# Design review: a helical minibinder against bacterioferritin

A phenylalanine stood out on the helical face of bacterioferritin from a Marinimicrobia bacterium, an aromatic ring amid aliphatic side chains and scattered charges. This face was the site for a 93-residue minibinder.

Target sequence: MKLQNKKILNILNNALEIELAGVVKYTHYAFMVQGPYRLTIVEWLRGQAKESLLHAETVGEHITSLGEHPSLKISDLLETHKHSTEDILIECLDHERAAIKAYYLLLKHVEGKSIMLEEFARNQIAAEEMHEAEIKKMLRDNF

Starting binder: GLAMVQPYEKSIRLVREPMEIISAIRAFMNRNIAAARQVVRESPEGTDADLEEIDGYEREFRAIMRNLLRDKRALLAQDKRNLARERRLYRAS

Modelled complex:
């Protein structure tokens, strides 16, 4: 049980670090994106940055509810200097897939054990899979 | 007409909107940093090295925020140049 909470804590902190990286990445991409559909993509990126911060806040609340302190780290921010709309959407897709993987791992460890974290994990997976689908559509339809 | 200018004006507004996002992540991280410092100061096992580690994370976060502000300034300058060019073309037509 203490080992289970430690594992869940590590998974939550990893998700937190990914979400904080998302806030920074999506804000950066929105400033730097060039090419077709720029203004529409900027609006989407701004929305994702705000949503990533809300997710980070919620993950942080779950961490403190376990009696622990949230990580002060942000996941790696790799600057590729690729600022075309297509390149940025591909990087967004990779980020959303990393988030999906993190929340599936959370679900695996909390399913049947914590209704609150189970519902949270399912809600996050659904939201992130919607984002993945949106990005795939933008790539398919426009590139 | 006004339709030719509208996309750049919308883009300038979207540049202002990110300050809300930047301010919010600053507030979130500052709370977490402050809480982490308090835990170290109140802990019998807390050390000056722990506080220096937290200071390191704070410096890294501040550098990230400075880079975002640099990006914002670069975009705003570009959009202002584009707006001025489009307004010149409108007046000339």
């Amino acid at each position: 049980m203490k080992l289970q909470n430690k594992k869940i804590l590590n998974i939550l902190n990893n998700a937190l670090e990914i979400e904080l990286a998302g806030v920074v990445k999506y804000t950066h991409y929105a400033f730097m994106v060039q090419g077709p559909y720029r203004l529409t993509i900027v609006e989407w990126l701004r929305g994702q940055a705000k949503e990533s911060l809300l997710h980070a806040e919620t993950v942080g609340e779950h961490i403190t509810s376990l009696g622990e302190h949230p990580s002060l780290k942000i996941s790696d921010l790799l600057e590729t200097h690729k600022h075309s709309t297509e390149d940025i959407l591909i990087e967004c897709l990779d980020h959303e897939r990393a988030a999906i993987k993190a929340y599936y791992l959370l679900l695996k460890h909390v399913e049947g054990k914590s209704i609150m974290l189970e519902e949270f994990a399912r809600n996050q997976i659904a939201a992130e899979e919607m984002h993945e689908a949106e990005i795939k559509k933008m790539l398919r339809d426009n590139f | 007409g006004l339709a030719m200018v509208q996309p750049y004006e919308k883009s300038i507004r979207l540049v202002r909107e990110p300050m809300e996002i930047i301010s919010a992540i600053r507030a979130f991280m500052n709370r977490n940093i402050a809480a982490a410092r308090q835990v170290v100061r109140e802990s019998p096992e807390g050390t000056d090295a722990d506080l220096e580690e937290i200071d390191g994370y704070e410096r890294e976060f501040r550098a990230i925020m400075r880079n975002l502000l640099r990006d914002k300034r670069a975009l705003l300058a570009q959009d202002k140049r584009n707006l001025a060019r489009e307004r010149r073309l409108y007046r000339a037509s």

Initially, the binder's first helix ran from target Phe31 and Arg46 past Leu20 and Leu53 to the loop at His69. Its second helix lay against target Leu72, Ile74, Val24, His28 and Phe31. All structures, gains, losses and unchanged outcomes here were computed, not measured. Each trial altered the best design so far, called the template.

## 1. Pro18Phe

Pro18Phe was predicted to be very harmful. In the first helix, the proline had rested against target Phe31 and Arg46, whereas the variant had no reliable placement on the target. A large, rigid ring may not have fitted between them.

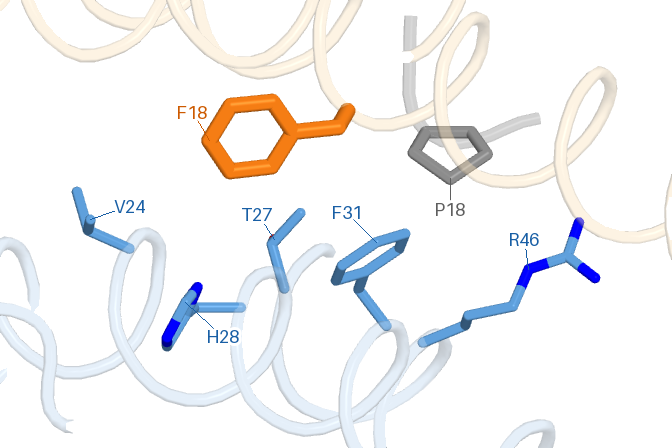
Pro18Phe near target Phe31 and Arg46, with the old side chain gray, the new one orange and target residues blue. These views use one predicted model apiece and draw its polar contacts as dashes; the discussion ignores those that don't recur across predictions.

## 2. Ile21Tyr

The prediction for Ile21Tyr was strongly harmful. Binder Ile21 had lain against target Arg46, Ala49 and Lys50, where the long charged side chains also offer hydrocarbon surface. No convincing complex emerged with tyrosine, perhaps because it needed more room.

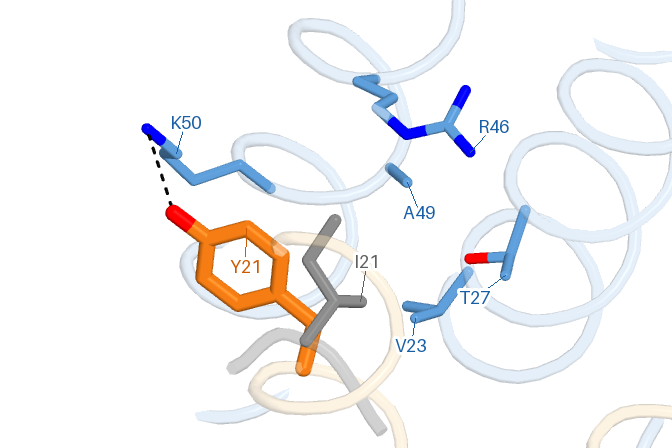
Ile21Tyr beside target Arg46, Ala49 and Lys50.

## 3. Val39Gly

Val39Gly was predicted to be helpful and entered the template. Valine had made no lasting contact with the target, and glycine only grazed target His69, while binder Leu75 lost touch with target Phe31. These contacts did not explain the gain.

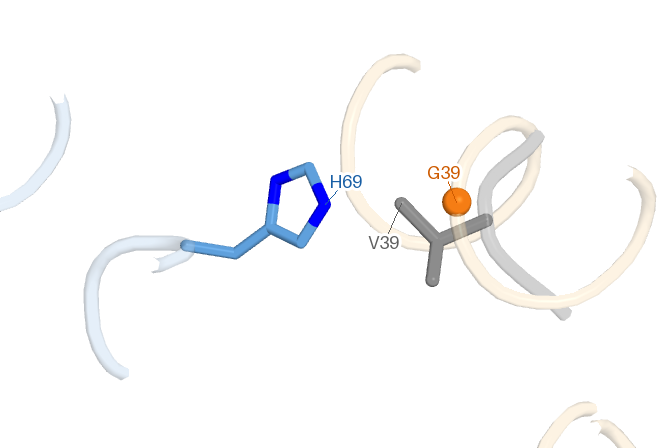
Val39Gly near target His69.

## 4. Ile25Met

Ile25Met was predicted to be harmless but no better, so the template kept isoleucine. That residue had covered target Leu20, Val23 and Leu53; methionine retained the first two and traded Leu53 for Val24. One hydrophobic contact apparently substituted for another.

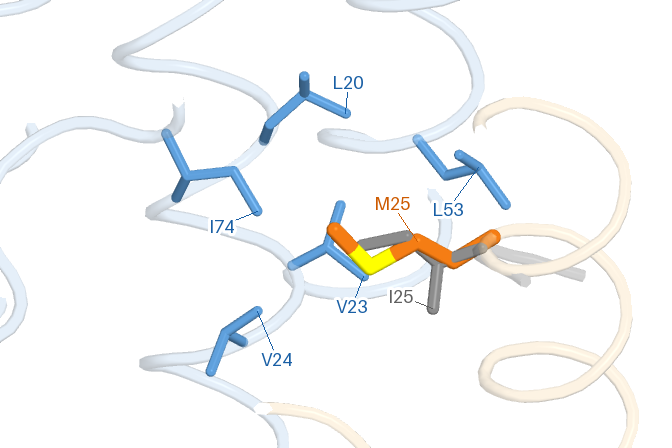
Ile25Met among target Leu20, Val23, Val24 and Leu53.

## 5. Gly39Asn

Predicted to be harmless, Gly39Asn left the ranking about level and was not retained. Asparagine leaned on target His69 and hydrogen-bonded to it, where glycine had scarcely reached, and binder Leu68 gained contact with target Val24. The new bond may only have repaid the cost of displacing water.

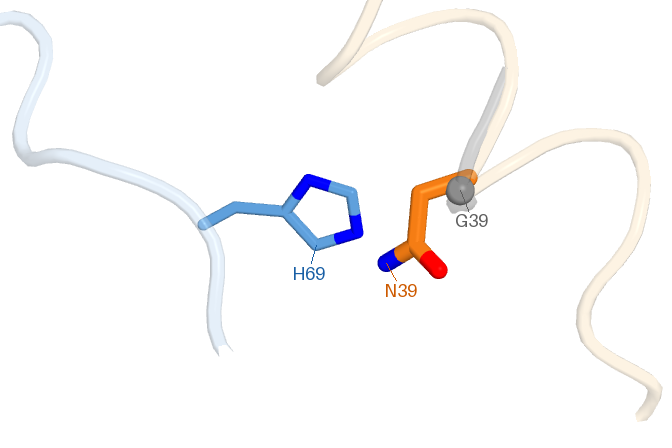
Gly39Asn next to target His69.

## 6. Asn32Ser

Asn32Ser was predicted to be severely harmful. The asparagine had sat against Pro70 in the target's loop, and with serine the binder could not be placed with confidence. Serine was possibly too short to preserve that fit.

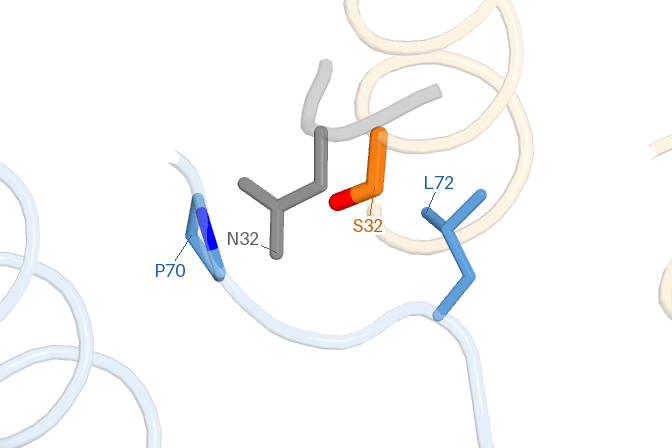
Asn32Ser with target Pro70 and Leu72.

## 7. Pro18Gln

Pro18Gln came out as very harmful in the prediction. Proline's contacts with target Phe31 and Arg46 gave way to an uncertain complex. Taken with trial 1, this suggested that the spot suited neither a polar amide nor a bulky aromatic ring.

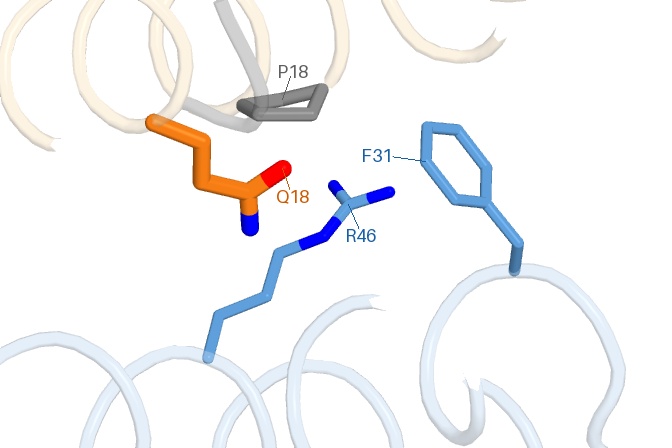
Pro18Gln laid onto the earlier design's pose, near target Phe31 and Arg46.

## 8. Phe28Ile

A large harmful effect was predicted for Phe28Ile. The binder's ring had spanned target Leu16, Leu20, Leu53, Ala56 and Glu57, and no dependable arrangement was found without it. Isoleucine, though also hydrophobic, probably lacked the reach to bridge this patch.

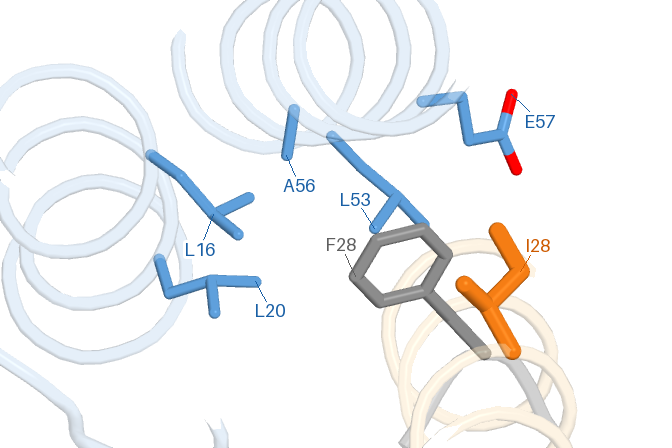
Phe28Ile laid onto the earlier design's pose, facing target Leu20, Leu53, Ala56 and Glu57.

## 9. Pro7Tyr

Pro7Tyr, early in the first helix, was predicted to be helpful and was carried forward. Proline had had no stable partner, whereas tyrosine hydrogen-bonded to target Arg38 and lay against Leu39. Nearby, binder Lys10 gained a salt bridge to target Glu43, binder Ser11 a hydrogen bond to target Arg38, and binder Leu14 contact with target Val42.

Losses included the salt bridge from binder Glu17 to target Lys50. The longer interface seemed to outweigh them, and removing a proline may also have steadied the helix.

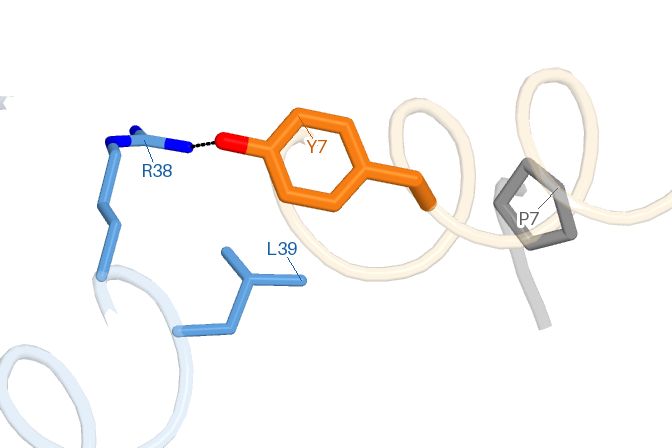
Pro7Tyr at target Arg38 and Leu39, with the old binder laid onto the new pose.

## 10. Ala24Ile

Ala24Ile was predicted to be highly harmful. Alanine had just brushed target Leu53, and isoleucine pressed against it, but binder Ile25, Phe28 and Asp71 lost contact with target Leu20, Ala56 and Phe31, respectively. The added bulk probably wedged the surfaces apart.

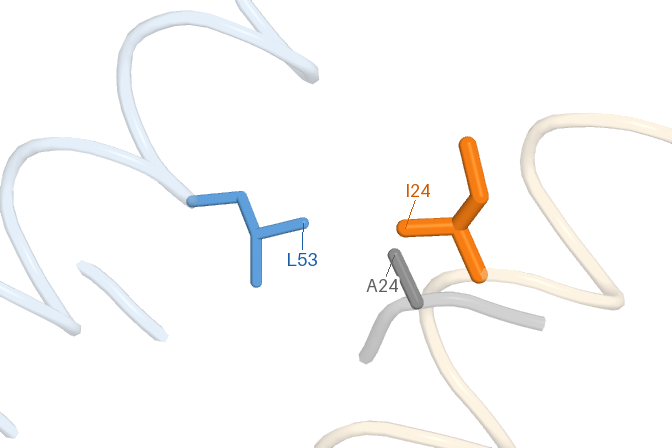
Ala24Ile against target Leu53.

## 11. Tyr7Trp/Lys10His

Together, Tyr7Trp/Lys10His were predicted to be harmful. Both new residues still touched target Leu39, but tryptophan met target Arg38 without tyrosine's hydrogen bond, and histidine lacked lysine's salt bridge to target Glu43. Either polar loss could have mattered.

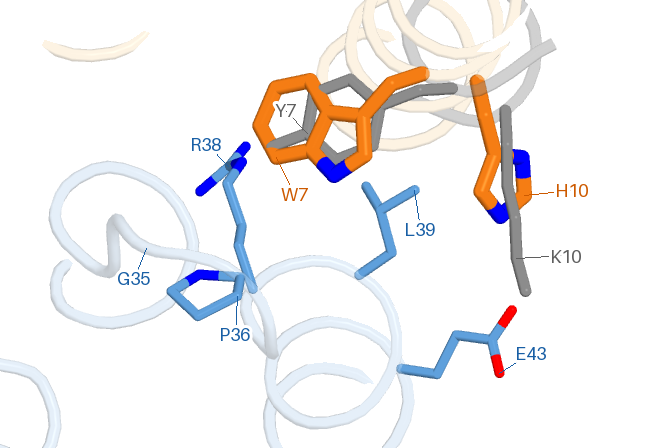
Tyr7Trp/Lys10His around target Arg38, Leu39 and Glu43.

## 12. Leu14Asp/Pro18Asp

The pair Leu14Asp/Pro18Asp was predicted to be very harmful. Both aspartates formed salt bridges with target Arg46. However, binder position 14 gave up target Leu39, Val42 and Glu43, position 18 gave up target Phe31, and binder Tyr7 left target Arg38 and Leu39. Charge pairing apparently could not replace nonpolar packing, though the blame could not be divided between the changes.

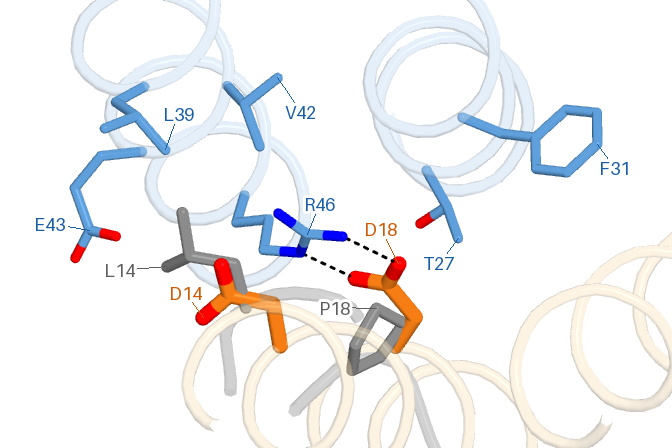
Leu14Asp/Pro18Asp with target Phe31, Leu39, Val42 and Arg46.

## 13. Phe61Ile

In the second helix, Phe61Ile was predicted to be strongly harmful. Phenylalanine had rested on Ile74 of the target's loop, and the variant yielded no trustworthy complex. A branched side chain may have been a poor substitute for a flat ring.

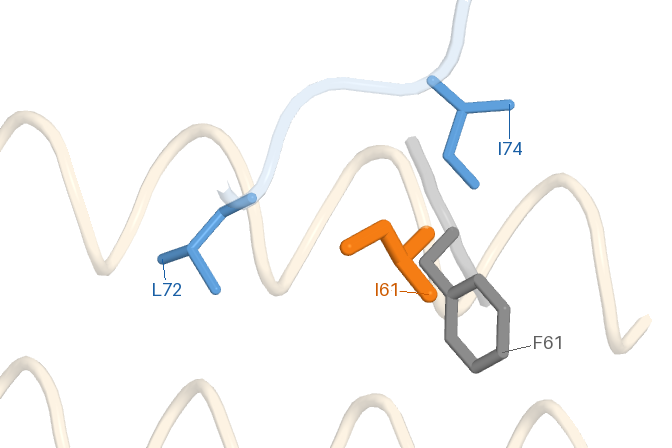
Phe61Ile beside target Leu72 and Ile74.

## 14. Leu68Gln

For Leu68Gln, the predicted effect was very harmful. Leucine had covered target Val24, Thr27 and His28; glutamine kept only Val24, adding a hydrogen bond to its backbone. Binder Asp71 also lost target His28 and Phe31, and binder Lys10 lost its salt bridge. The position seemed to need a broad nonpolar contact more than a polar bond.

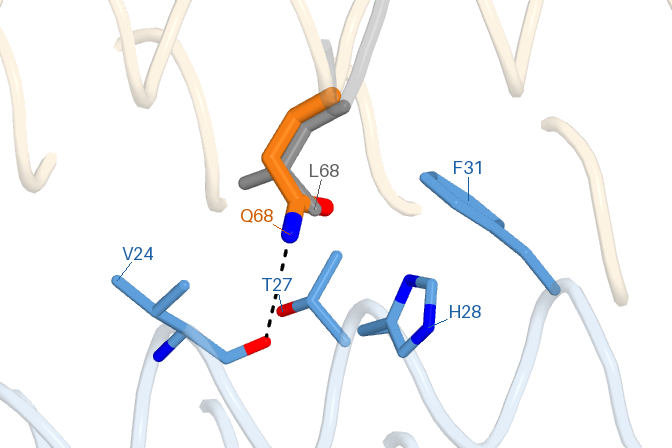
Leu68Gln facing target Val24, Thr27 and His28.

## 15. Phe61His/Lys72Ala

Phe61His/Lys72Ala was predicted to be harmless, and the template stayed as it was. Histidine kept contact with target Ile74 and also reached target Leu72, hydrogen-bonding to its backbone. Binder Ala72 touched target Phe31, as lysine had.

Elsewhere, gains such as a salt bridge from binder Arg31 to target Glu57 came with lost packing at binder Ile21 and Ile25. The result fitted a preference for a ring at binder position 61, although histidine was not tested alone.

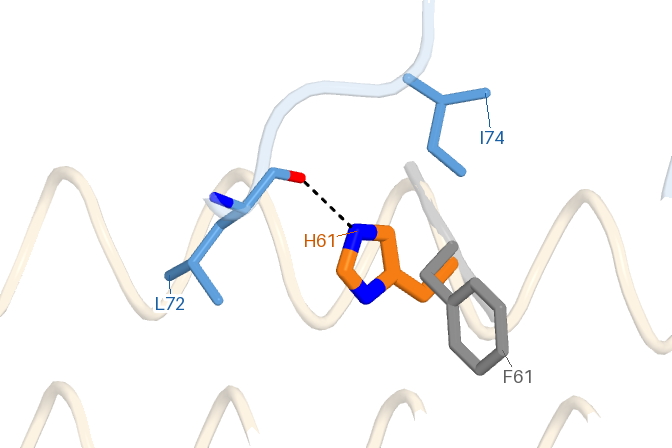
Phe61His near target Leu72 and Ile74.

## 16. Ile21Tyr/Ile25Arg

Ile21Tyr/Ile25Arg was predicted to be severely harmful. The isoleucines had together covered target Leu20, Val23, Ala49, Lys50 and Leu53, and their replacement left the binder without a credible position. Tyrosine alone had done likewise on an earlier template, so any further cost of putting arginine on a hydrophobic patch remained unknown.

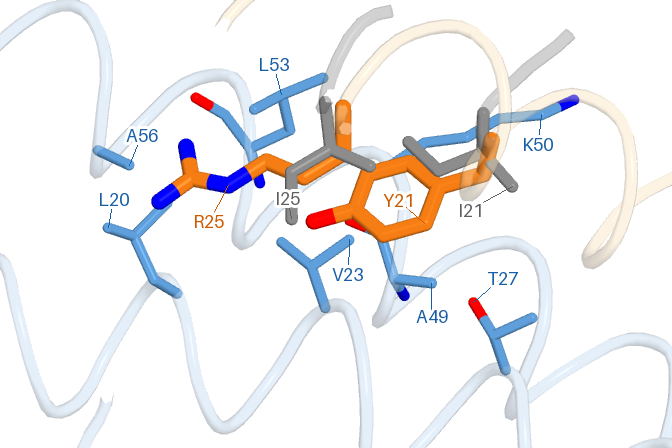
Ile21Tyr/Ile25Arg laid onto the earlier design's pose, over target Leu20, Val23, Lys50 and Leu53.

## 17. Ile25Phe

Ile25Phe registered as harmless in the prediction and did not displace the template. The ring kept target Val23 and Leu53 and exchanged Leu20 for Val24, while binder Ile21 lost target Val23 and binder Phe61 lost target Ile74. As with methionine, the patch appeared to accept a different hydrophobic shape.

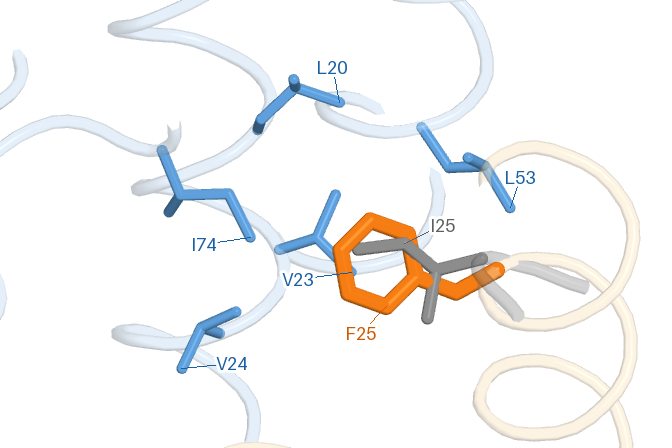
Ile25Phe among target Leu20, Val23, Val24 and Leu53.

## 18. Pro18Leu/Ile25Phe

Pro18Leu/Ile25Phe was predicted to be helpful, and both changes were kept. Leucine retained proline's contacts with target Phe31 and Arg46 and added Thr27 and Ala30, while binder Phe25 had the same partners as in trial 17. Binder Ile22 gained target Phe31, binder Ile21 traded target Val23 and Leu53 for Arg46, and binder Leu14 lost target Leu39.

Because Ile25Phe alone had been neutral, the gain probably came from leucine, by itself or in concert with the ring. It plausibly filled more space than proline without phenylalanine's bulk or the polarity of glutamine and aspartate.

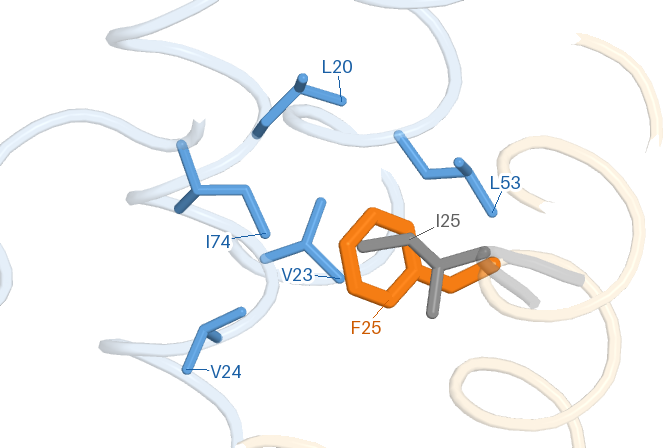
Ile25Phe in the paired variant, with target Val23, Val24 and Leu53.

## The resulting design

The best design came from trial 18. It carried Pro7Tyr/Pro18Leu/Ile25Phe/Val39Gly and ranked far above the start, with a confidently predicted interface.

Final binder: GLAMVQYYEKSIRLVRELMEIISAFRAFMNRNIAAARQGVRESPEGTDADLEEIDGYEREFRAIMRNLLRDKRALLAQDKRNLARERRLYRAS

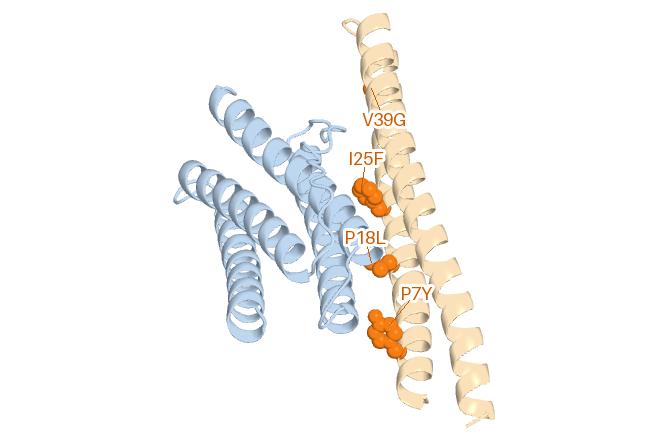
The whole final complex, with the target pale blue, the binder pale orange and side chains that differ from the start as orange spheres.

## What this target wants from a binder

The predictions favored a hydrophobic stripe of carefully sized side chains along the binder's first helix. Leucine at 18 suited target Thr27, Ala30, Phe31 and Arg46, isoleucine at 21 suited target Ala49 and Lys50, and phenylalanine at 28 bridged target Leu20 and Leu53. Binder position 24 did better small, while 25 accepted isoleucine, methionine or phenylalanine. On the second helix, the preferences were leucine at 68, facing target Thr27 and His28, and probably a flat ring at 61.

Polar groups were favored toward the ends of the interface, with binder Tyr7 and Ser11 meeting target Arg38, and binder Lys10 meeting target Glu43. Near the target's loop, binder position 32 preferred asparagine to serine, and 39 did better with glycine or asparagine than with valine.

The predictions argued against aromatic rings at binder positions 18 and 21, extra bulk at 24, and isoleucine at 28 or 61. They also disfavored polar replacements at 18, at 68 and possibly at 14, even when these formed new hydrogen bonds or salt bridges.